# Exploring a nanobody interface with ribosomal protein uL22

The target is the bacterial large ribosomal subunit protein uL22.

Target sequence: MEKTTVKAQSKYLRQSPYKMRLVLNLIRGLDVQDALNVLTFTKRKAATEIKQLLESAIANAEANYNLDSSDLYISKAIANEGPTLKRFRPRARGRAGRINKRTTHLLIELESVSE

Starting nanobody, numbered sequentially rather than by an antibody scheme: EVQLVESGGGLVQPGGSLTLSCAASGSSLRIVLMAWYRQAPGKKRELVAGILEGSPPVYMDSVKGRFTISRDNAKNSVYLQMNSLRAEDTAVYYCAAEDEGVTHEGGGFRYWGQGTLVTVSS

Predicted structure:
């Protein structure tokens, strides 16, 4: 009766934490196959980024932990606001104004439970 | 404060149909995500169907083709049409929602209903 946790994280994503959390709410707690299906049919840029991270976590679980994806579920799915990337240039550049955007740190944890 | 009220649960025979309703009240903000979850005794709560503004509805595999989620924006209501019901569909069904409000660091839906019991039995 052992629990294995596999983490995956993407930092500095250029997508609002709010938009990420809407999609994460749909997949939190699902088996990974159900989650992949939900993400595939969700027409949001956030779903694409979340799906890419989930696929990476599944591959890691299979390759490095010898886990079967049929036994994996999403135990944690969190979008935190990351640091604001601030770049200031003289005003003649145009981008120095309001181009800096907040970032999102996306964390997904998978668990494999034998029973 | 948003309140979600489920209705439409009850006892039904296998193969039967039920329509669940969930009405949202008390919100000055647009509700952008609504979903149905269910929880059978001793089991984890699971997503049944969800509808995110601007996206097609999503369904868990076991209910595809039998359940249909729909939404009435004028009434701030979401519905779950359940056809061809089976014994394994017996559970308390919960409505969940998220509005377009302030971003939260925590996970999960901000608003939940109290649940409505669906029993599928001969």
């Amino acid at each position: 009766m052992e629990k294995t946790t596999v983490k995956a994280q993407s930092k500095y994503l250029r997508q609002s934490p709010y938009k990420m959390r809407l999609v994460l709410n749909l997949i939190r707690g699902l088996d990974v196959q159900d989650a992949l299906n939900v993400l595939t049919f969700t027409k949001r840029k956030a779903a694409t980024e979340i799906k890419q991270l989930l696929e990476s976590a599944i591959a890691n679980a299979e390759a490095n932990y010898n886990l079967d994806s049929s036994d994996l579920y999403i135990s944690k799915a969190i979008a935190n606001e990351g640091p604001t990337l601030k770049r200031f240039r003289p005003r003649a550049r145009g981008r120095a104004g309001r181009i800096n955007k907040r970032t999102t740190h996306l964390l997904i944890e998978l668990e494999s439970v034998s029973e | 404060e948003v309140q979600l009220v489920e209705s439409g649960g009850g006892l039904v025979q296998p193969g039967g149909s039920l329509t669940l309703s969930c009405a949202a009240s008390g919100s000055s903000l647009r509700i952008v995500l609504m979903a149905w979850y269910r929880q059978a005794p001793g089991k984890k709560r699971e997503l049944v169907a969800g509808i995110l503004e601007g996206s097609p509805p999503v369904y868990m595999d076991s209910v595809k083709g039998r359940f249909t989620i729909s939404r009435d924006n004028a009434k701030n209501s979401v519905y779950l049409q359940m056809n061809s019901l089976r014994a394994e569909d017996t559970a308390v069904y919960y409505c969940a929602a998220e509005d377009e409000g302030v971003t939260h660091e925590g996970g999960g839906f901000r608003y939940w209903g109290q649940g409505t019991l669906v029993t599928v039995s001969s």

Every structure and outcome here is a computational prediction, and none has been measured in a lab.

## CDR1 and the target helix

What happens with the replacement L33P? In the starting design, our first baseline, the binder's L33 rests against L22 and L26 on a target helix.

Result: Predicted affinity is far lower, and the variant has no reliable placement on the target. Proline shortens the side chain and constrains the backbone, and either change could spoil the fit.

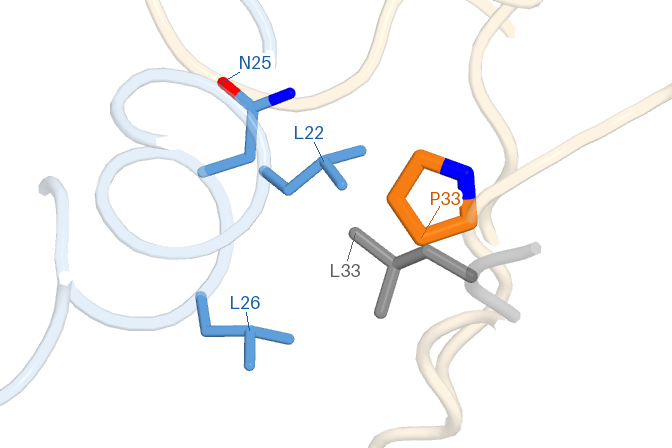
L33P, with the old side chain in gray, the new one in orange and target residues L22, N25 and L26 in blue. Throughout, dashed lines are the polar contacts of just the one model drawn; the description keeps to bonds found in a majority of the models.

How does L33F fare, putting an aromatic ring where leucine meets the target's L22 and L26?

Result: It comes out far behind in the prediction, with no trustworthy binding geometry. Phenylalanine is also hydrophobic, which suggests that size and shape matter here too.

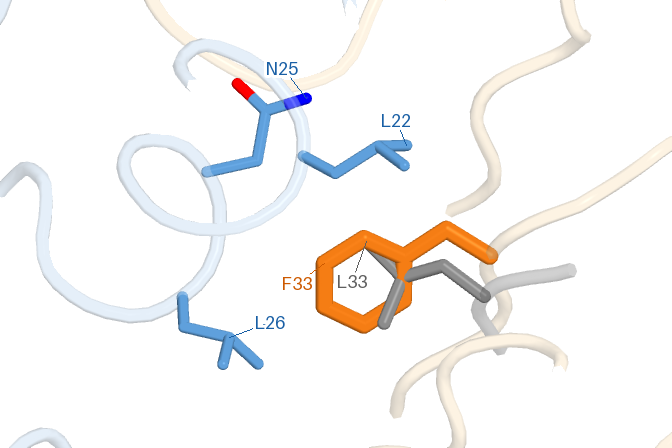
L33F beside target residues L22, N25 and L26.

What about L33I together with F109S? The binder's L33 touches the same two target leucines, while F109 in CDR3 lies against target N25.

Result: The pair is predicted to be strongly deleterious, and its contacts are uncertain. Isoleucine branches closer to the backbone and serine gives up a broad ring, so either could be responsible.

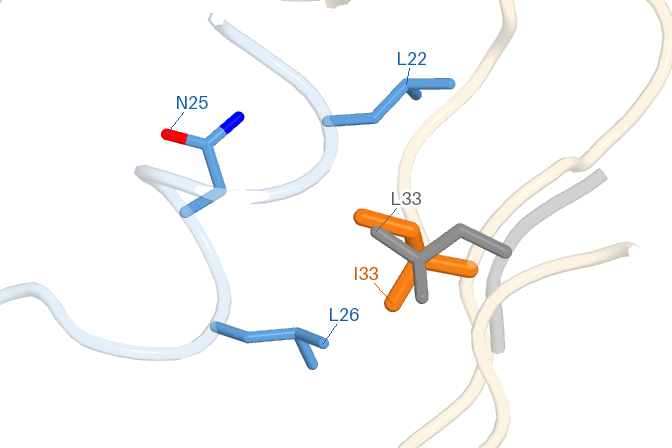
L33I with target residues L22, N25 and L26.

## CDR2 beside the target's R44

Does side-chain length matter in E53D? The binder's E53 hydrogen bonds to target R44 through its own backbone.

Result: Predicted affinity is about the same, so the baseline keeps E53. D53 makes the same bond, and framework residue M60 gains contact with target L30. A backbone bond plausibly depends little on the length of the acidic side chain.

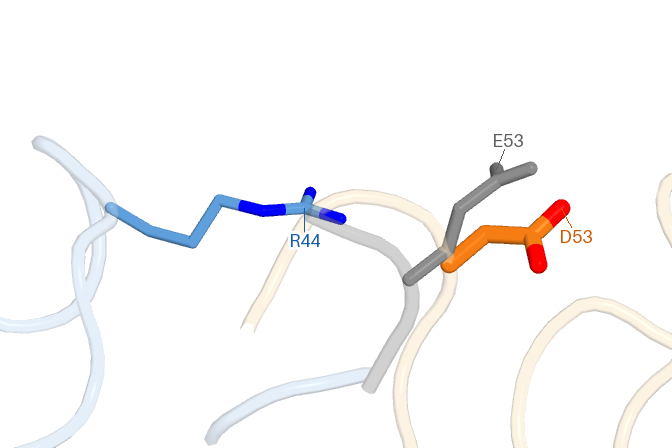
E53D next to target residue R44.

## CDR1 and CDR3 along the helix

What do two added rings, V32F and G108F, do? The binder's V32 touches target L22, and the backbone of its G108 hydrogen bonds to target N25.

Result: The variant comes out behind in the prediction and cannot be placed with confidence. Either ring might crowd the helix, or CDR3 may need glycine's flexibility.

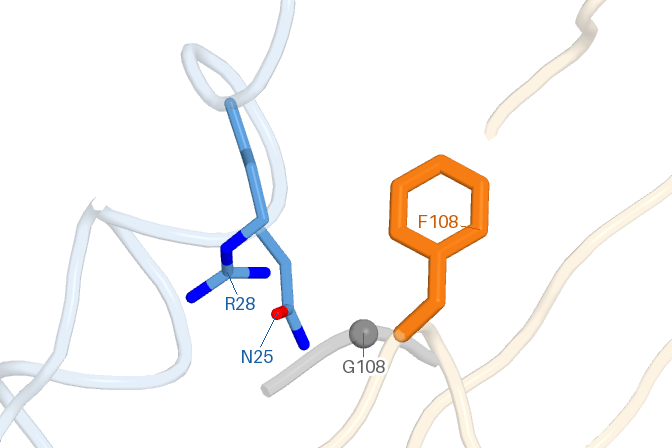
G108F laid onto the baseline pose, with target residues N25 and R28.

How do H104E and F109L affect CDR3? The backbone of H104 hydrogen bonds to target R21, and F109 leans on target N25.

Result: Predicted affinity is lower, with no dependable contacts to inspect. The added charge or the smaller packing surface could explain it, but this variant cannot separate them.

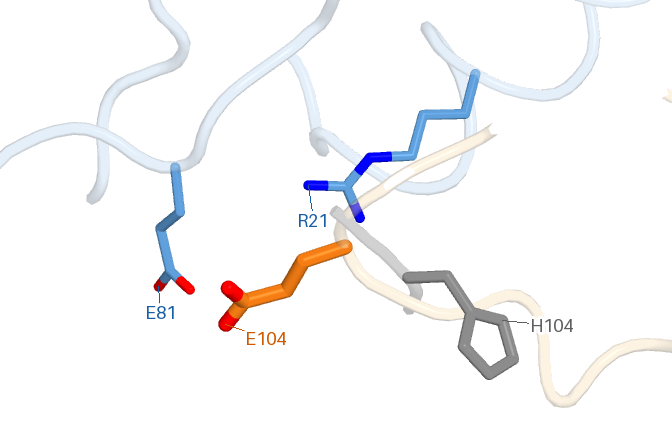
H104E near target residues R21 and E81.

What if L33N puts a polar amide in place of the leucine that touches target L22 and L26?

Result: The replacement is predicted to be strongly deleterious and leaves the binding mode unresolved. Taken with proline and phenylalanine, it suggests that this baseline depends on both leucine's shape and its hydrophobicity.

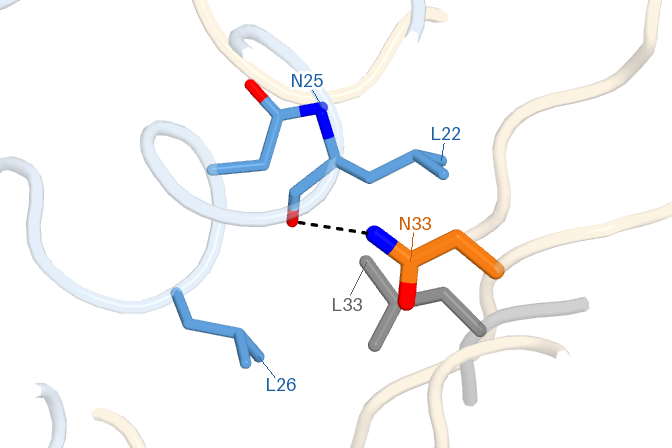
L33N alongside target residues L22, N25 and L26.

## CDR2 between helix and loop

What follows from S55H? The binder's S55 hydrogen bonds to the backbone of K43, in a target loop.

Result: It falls far behind in the prediction, and no convincing complex emerges. A small hydroxyl can approach a backbone closely, whereas histidine's ring probably needs more room.

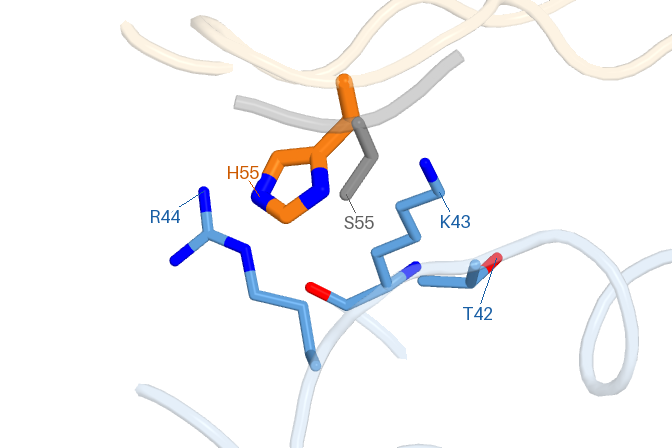
S55H overlaid on the baseline pose, with target residues T42, K43 and R44.

How does the interface respond to L52E with G106E? The binder's L52 sits against target L22 and R44, while G106 in CDR3 only grazes target R21.

Result: Predicted affinity drops sharply, and the binder's position is uncertain. Acids near arginines can form salt bridges, but here the cost of losing leucine's packing, or glycine's freedom, may outweigh any attraction.

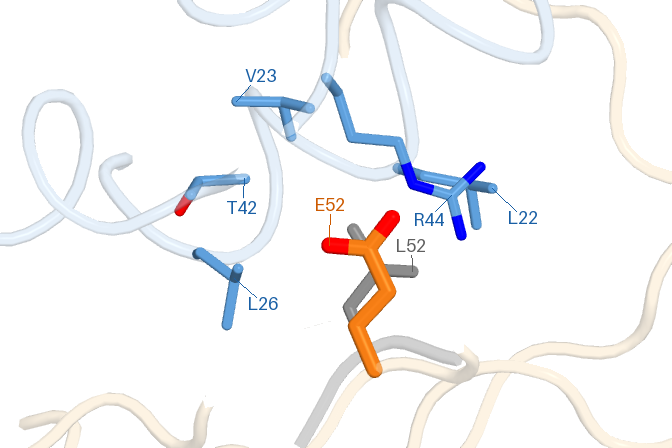
L52E laid onto the baseline pose, with target residues L22, V23, L26, T42 and R44.

What comes of combining V32M and G50Q? The binder's V32 contacts target L22, and G50 in CDR2 just brushes target L26.

Result: The combination is predicted to be strongly deleterious, without a reliable bound structure. Both replacements add bulk near the helix, so crowding is a possible cause.

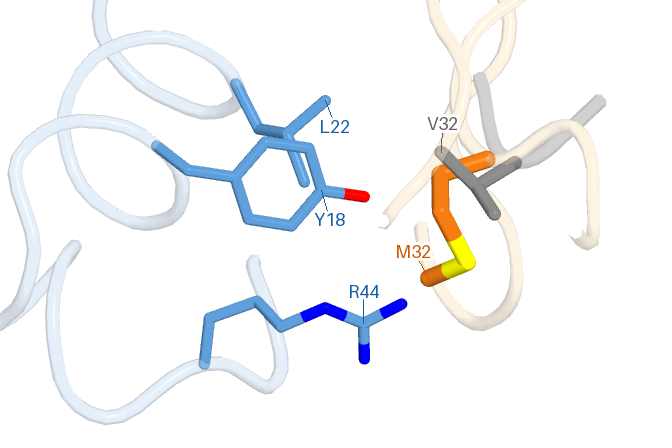
V32M with target residues Y18, L22 and R44.

Where does S55E land? It puts an acid in place of the serine that bonds to the backbone of target K43.

Result: It comes out behind in the prediction, though by less than histidine, and its placement is unclear. The target's nearby K43 and R44 are positive, but charge attraction apparently cannot substitute for serine's short reach.

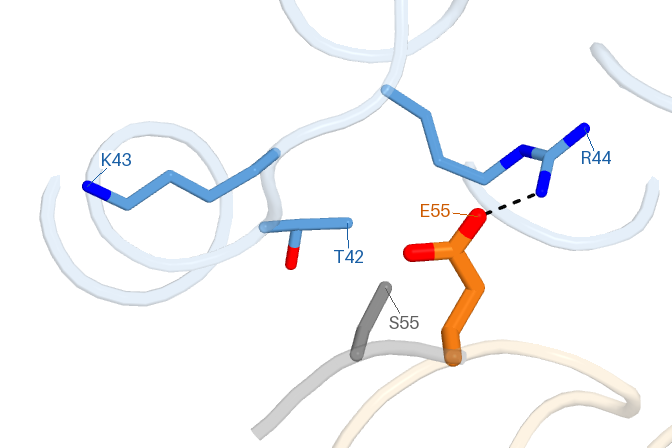
S55E beside target residues T42, K43 and R44.

## CDR3 over the target's N25

What does F109W do, enlarging the binder ring that rests on target N25?

Result: Predicted affinity is higher, and F109W joins the baseline. W109 still lies against N25, and the binder's E98 gains a hydrogen bond to that same target residue. The broader ring may cover the helix more fully and help position the rest of CDR3.

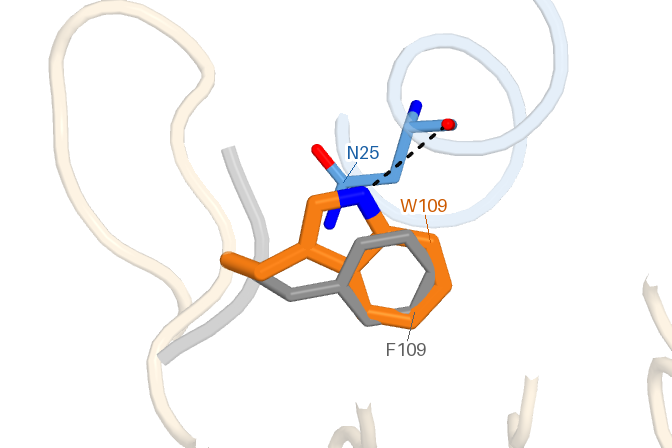
F109W against target residue N25.

## CDR2 near the target's V38 and K43

How does tryptophan fare in P56W? The binder's P56 sits against target K43.

Result: The variant comes out behind the new baseline in the prediction. W56 has no consistent contact with the target, although the binder's M60 picks up target L30. Proline's compact ring probably shapes this turn while also supplying the packing.

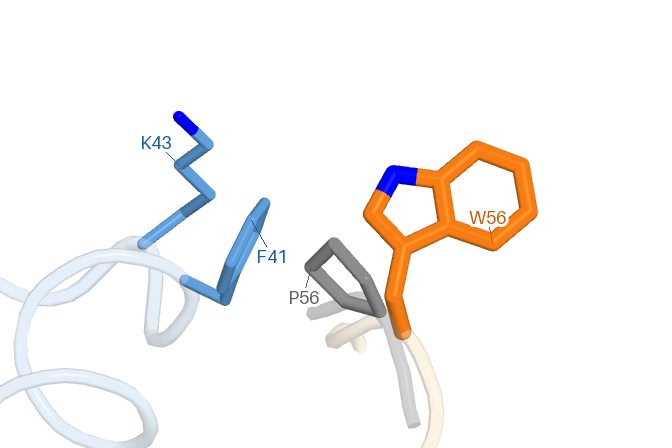
P56W near target residues F41 and K43.

What changes with V58F, at the binder valine that touches target V38?

Result: Predicted affinity is lower. F58 reaches target L26 as well as V38, but framework residue L47 loses its contact with L26. The ring seems to compete with a neighbor for the same surface.

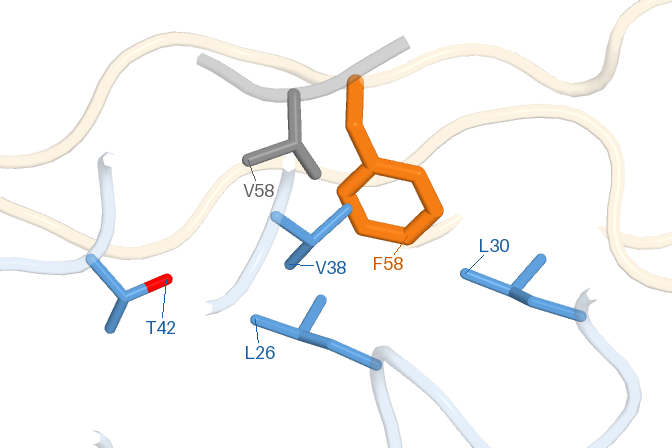
V58F among target residues L26, L30, V38 and T42.

## CDR1 and CDR3 near the target's Y18

What is the effect of L33V with G101V? The binder's L33 spans target L22 and L26, while its G101 makes only glancing contact with target Y18.

Result: The pair is predicted to be deleterious. V33 keeps target L26 but loses L22. V101 finds no lasting contact, though its neighbor V102 now meets target Y18. Valine's shorter reach at position 33 is a plausible cause, but G101V may contribute.

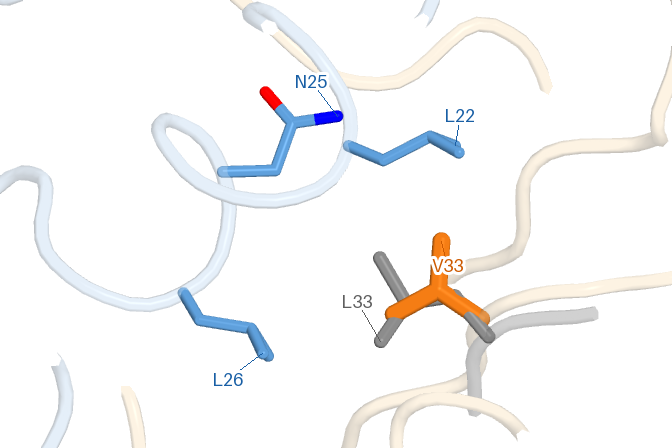
L33V with target residues L22, N25 and L26.

How do V102E and T103Q play out in CDR3? V102 has no regular target partner in the baseline, and T103 touches target Y18 and R21.

Result: They are predicted to be neutral and are not carried forward. The binder's E102 rests on target Y18 and forms a salt bridge with target R102. Q103 lies against target R21 and bonds to it through its own backbone, while the binder's H104 hydrogen bonds to target E81. These polar contacts may only repay the cost of shedding water.

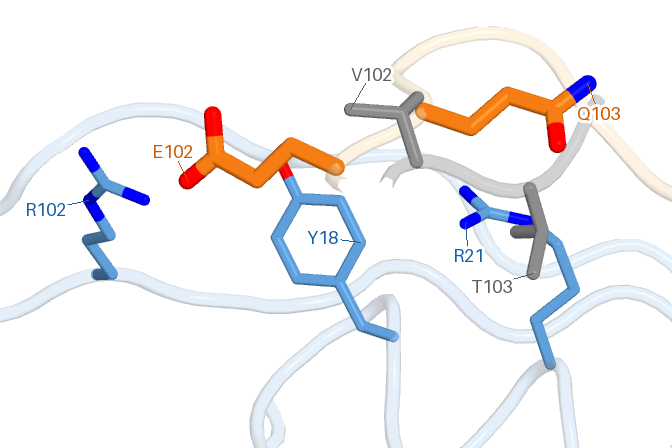
V102E and T103Q with target residues Y18, R21 and R102, the old binder laid onto the new pose.

## CDR2 at the target loop

How does S55H behave with W109 in place? In this baseline, the binder's S55 touches target T42 and hydrogen bonds to the backbone of target K43.

Result: Predicted affinity is again far lower, with no credible docking arrangement. The same outcome in both backgrounds points to a local need for a small side chain.

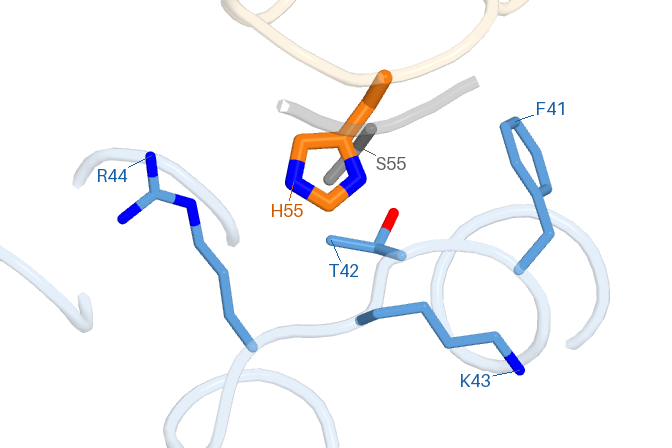
S55H beside target residues F41, T42, K43 and R44.

## Around the target's Y18 and R21

What happens when M34R accompanies T103Q? M34 in CDR1 has no persistent target contact, while the binder's T103 rests against target Y18 and R21.

Result: The variant comes out far ahead in the prediction, and both replacements enter the baseline. R34 hydrogen bonds to target Y18, and Q103 both packs against and hydrogen bonds to target R21. The binder's S55, V58 and M60 gain packing against target K43, F41 and L30, respectively. Meanwhile, its V32 loses target L22, and its L33 loses both L22 and L26.

Such scattered changes suggest that the longer polar side chains reseat the nanobody. The earlier neutral pairing of T103Q with V102E hints at a role for M34R, but neither replacement is tested alone, so the credit belongs to the pair.

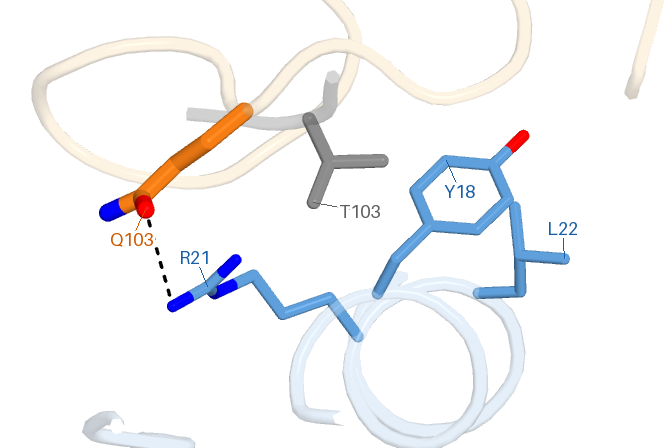
T103Q with target residues Y18, R21 and L22.

What about E98L in CDR3? In the current baseline, E98 lies against target Y18 and hydrogen bonds to it.

Result: The replacement is predicted to be strongly deleterious, leaving no well-defined complex, so E98 stays. Leucine's side chain cannot make the hydrogen bond, and hydrophobic contact alone apparently does not make up for it.

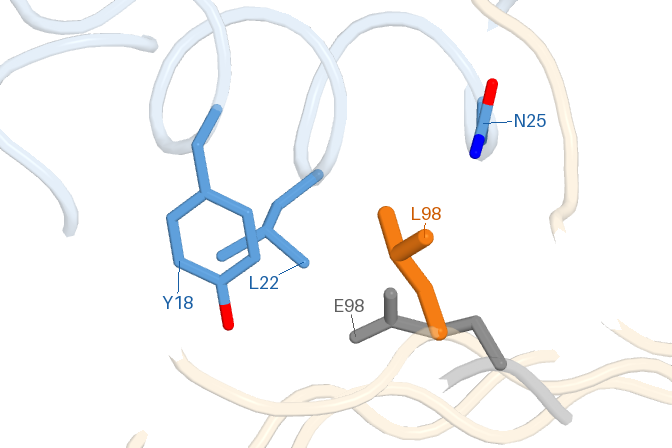
E98L near target residues Y18, L22 and N25.

## The whole interface

The best design overall carries M34R, T103Q and F109W. Its predicted affinity is far higher than that of the starting nanobody, although confidence in the modelled interface is only moderate.

Final sequence: EVQLVESGGGLVQPGGSLTLSCAASGSSLRIVLRAWYRQAPGKKRELVAGILEGSPPVYMDSVKGRFTISRDNAKNSVYLQMNSLRAEDTAVYYCAAEDEGVQHEGGGWRYWGQGTLVTVSS

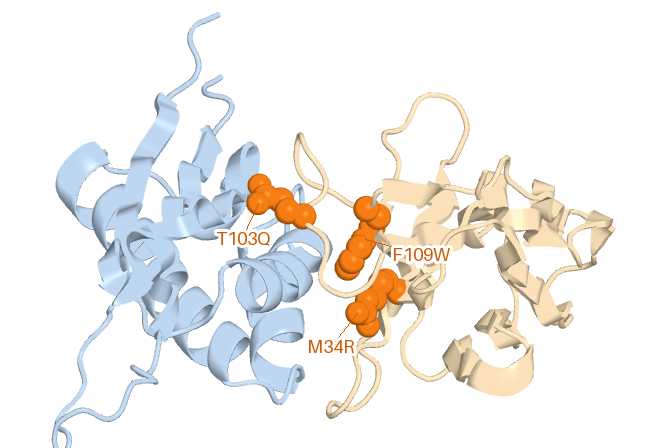
The final complex, with the target in pale blue, the binder in pale orange and the side chains changed by M34R, T103Q and F109W as orange spheres.

Against uL22, the predictions favor long polar side chains around the target's Y18 and R21. Binder residues R34 and E98 hydrogen bond to the tyrosine, while Q103, introduced together with R34, engages the arginine. Further along the helix, they favor a broad aromatic at binder position 109, where tryptophan covers target L22, N25 and L26. The binder's Y37 and G108 add hydrogen bonds to N25.

The neighboring hydrophobic surface is met by the binder's aliphatic L47, L52 and V58. At the target's K43, the predictions favor compact residues, with serine at binder position 55 and proline at 56.

They disfavor larger side chains at binder positions 55, 56 and 58, and leucine in place of E98. The binder's V32, G50 and G108 are also safer left small, though that evidence comes only from paired replacements. Leucine remains the cautious choice at position 33: every variant that changes it comes out behind in the prediction, although it no longer touches the target in the final model.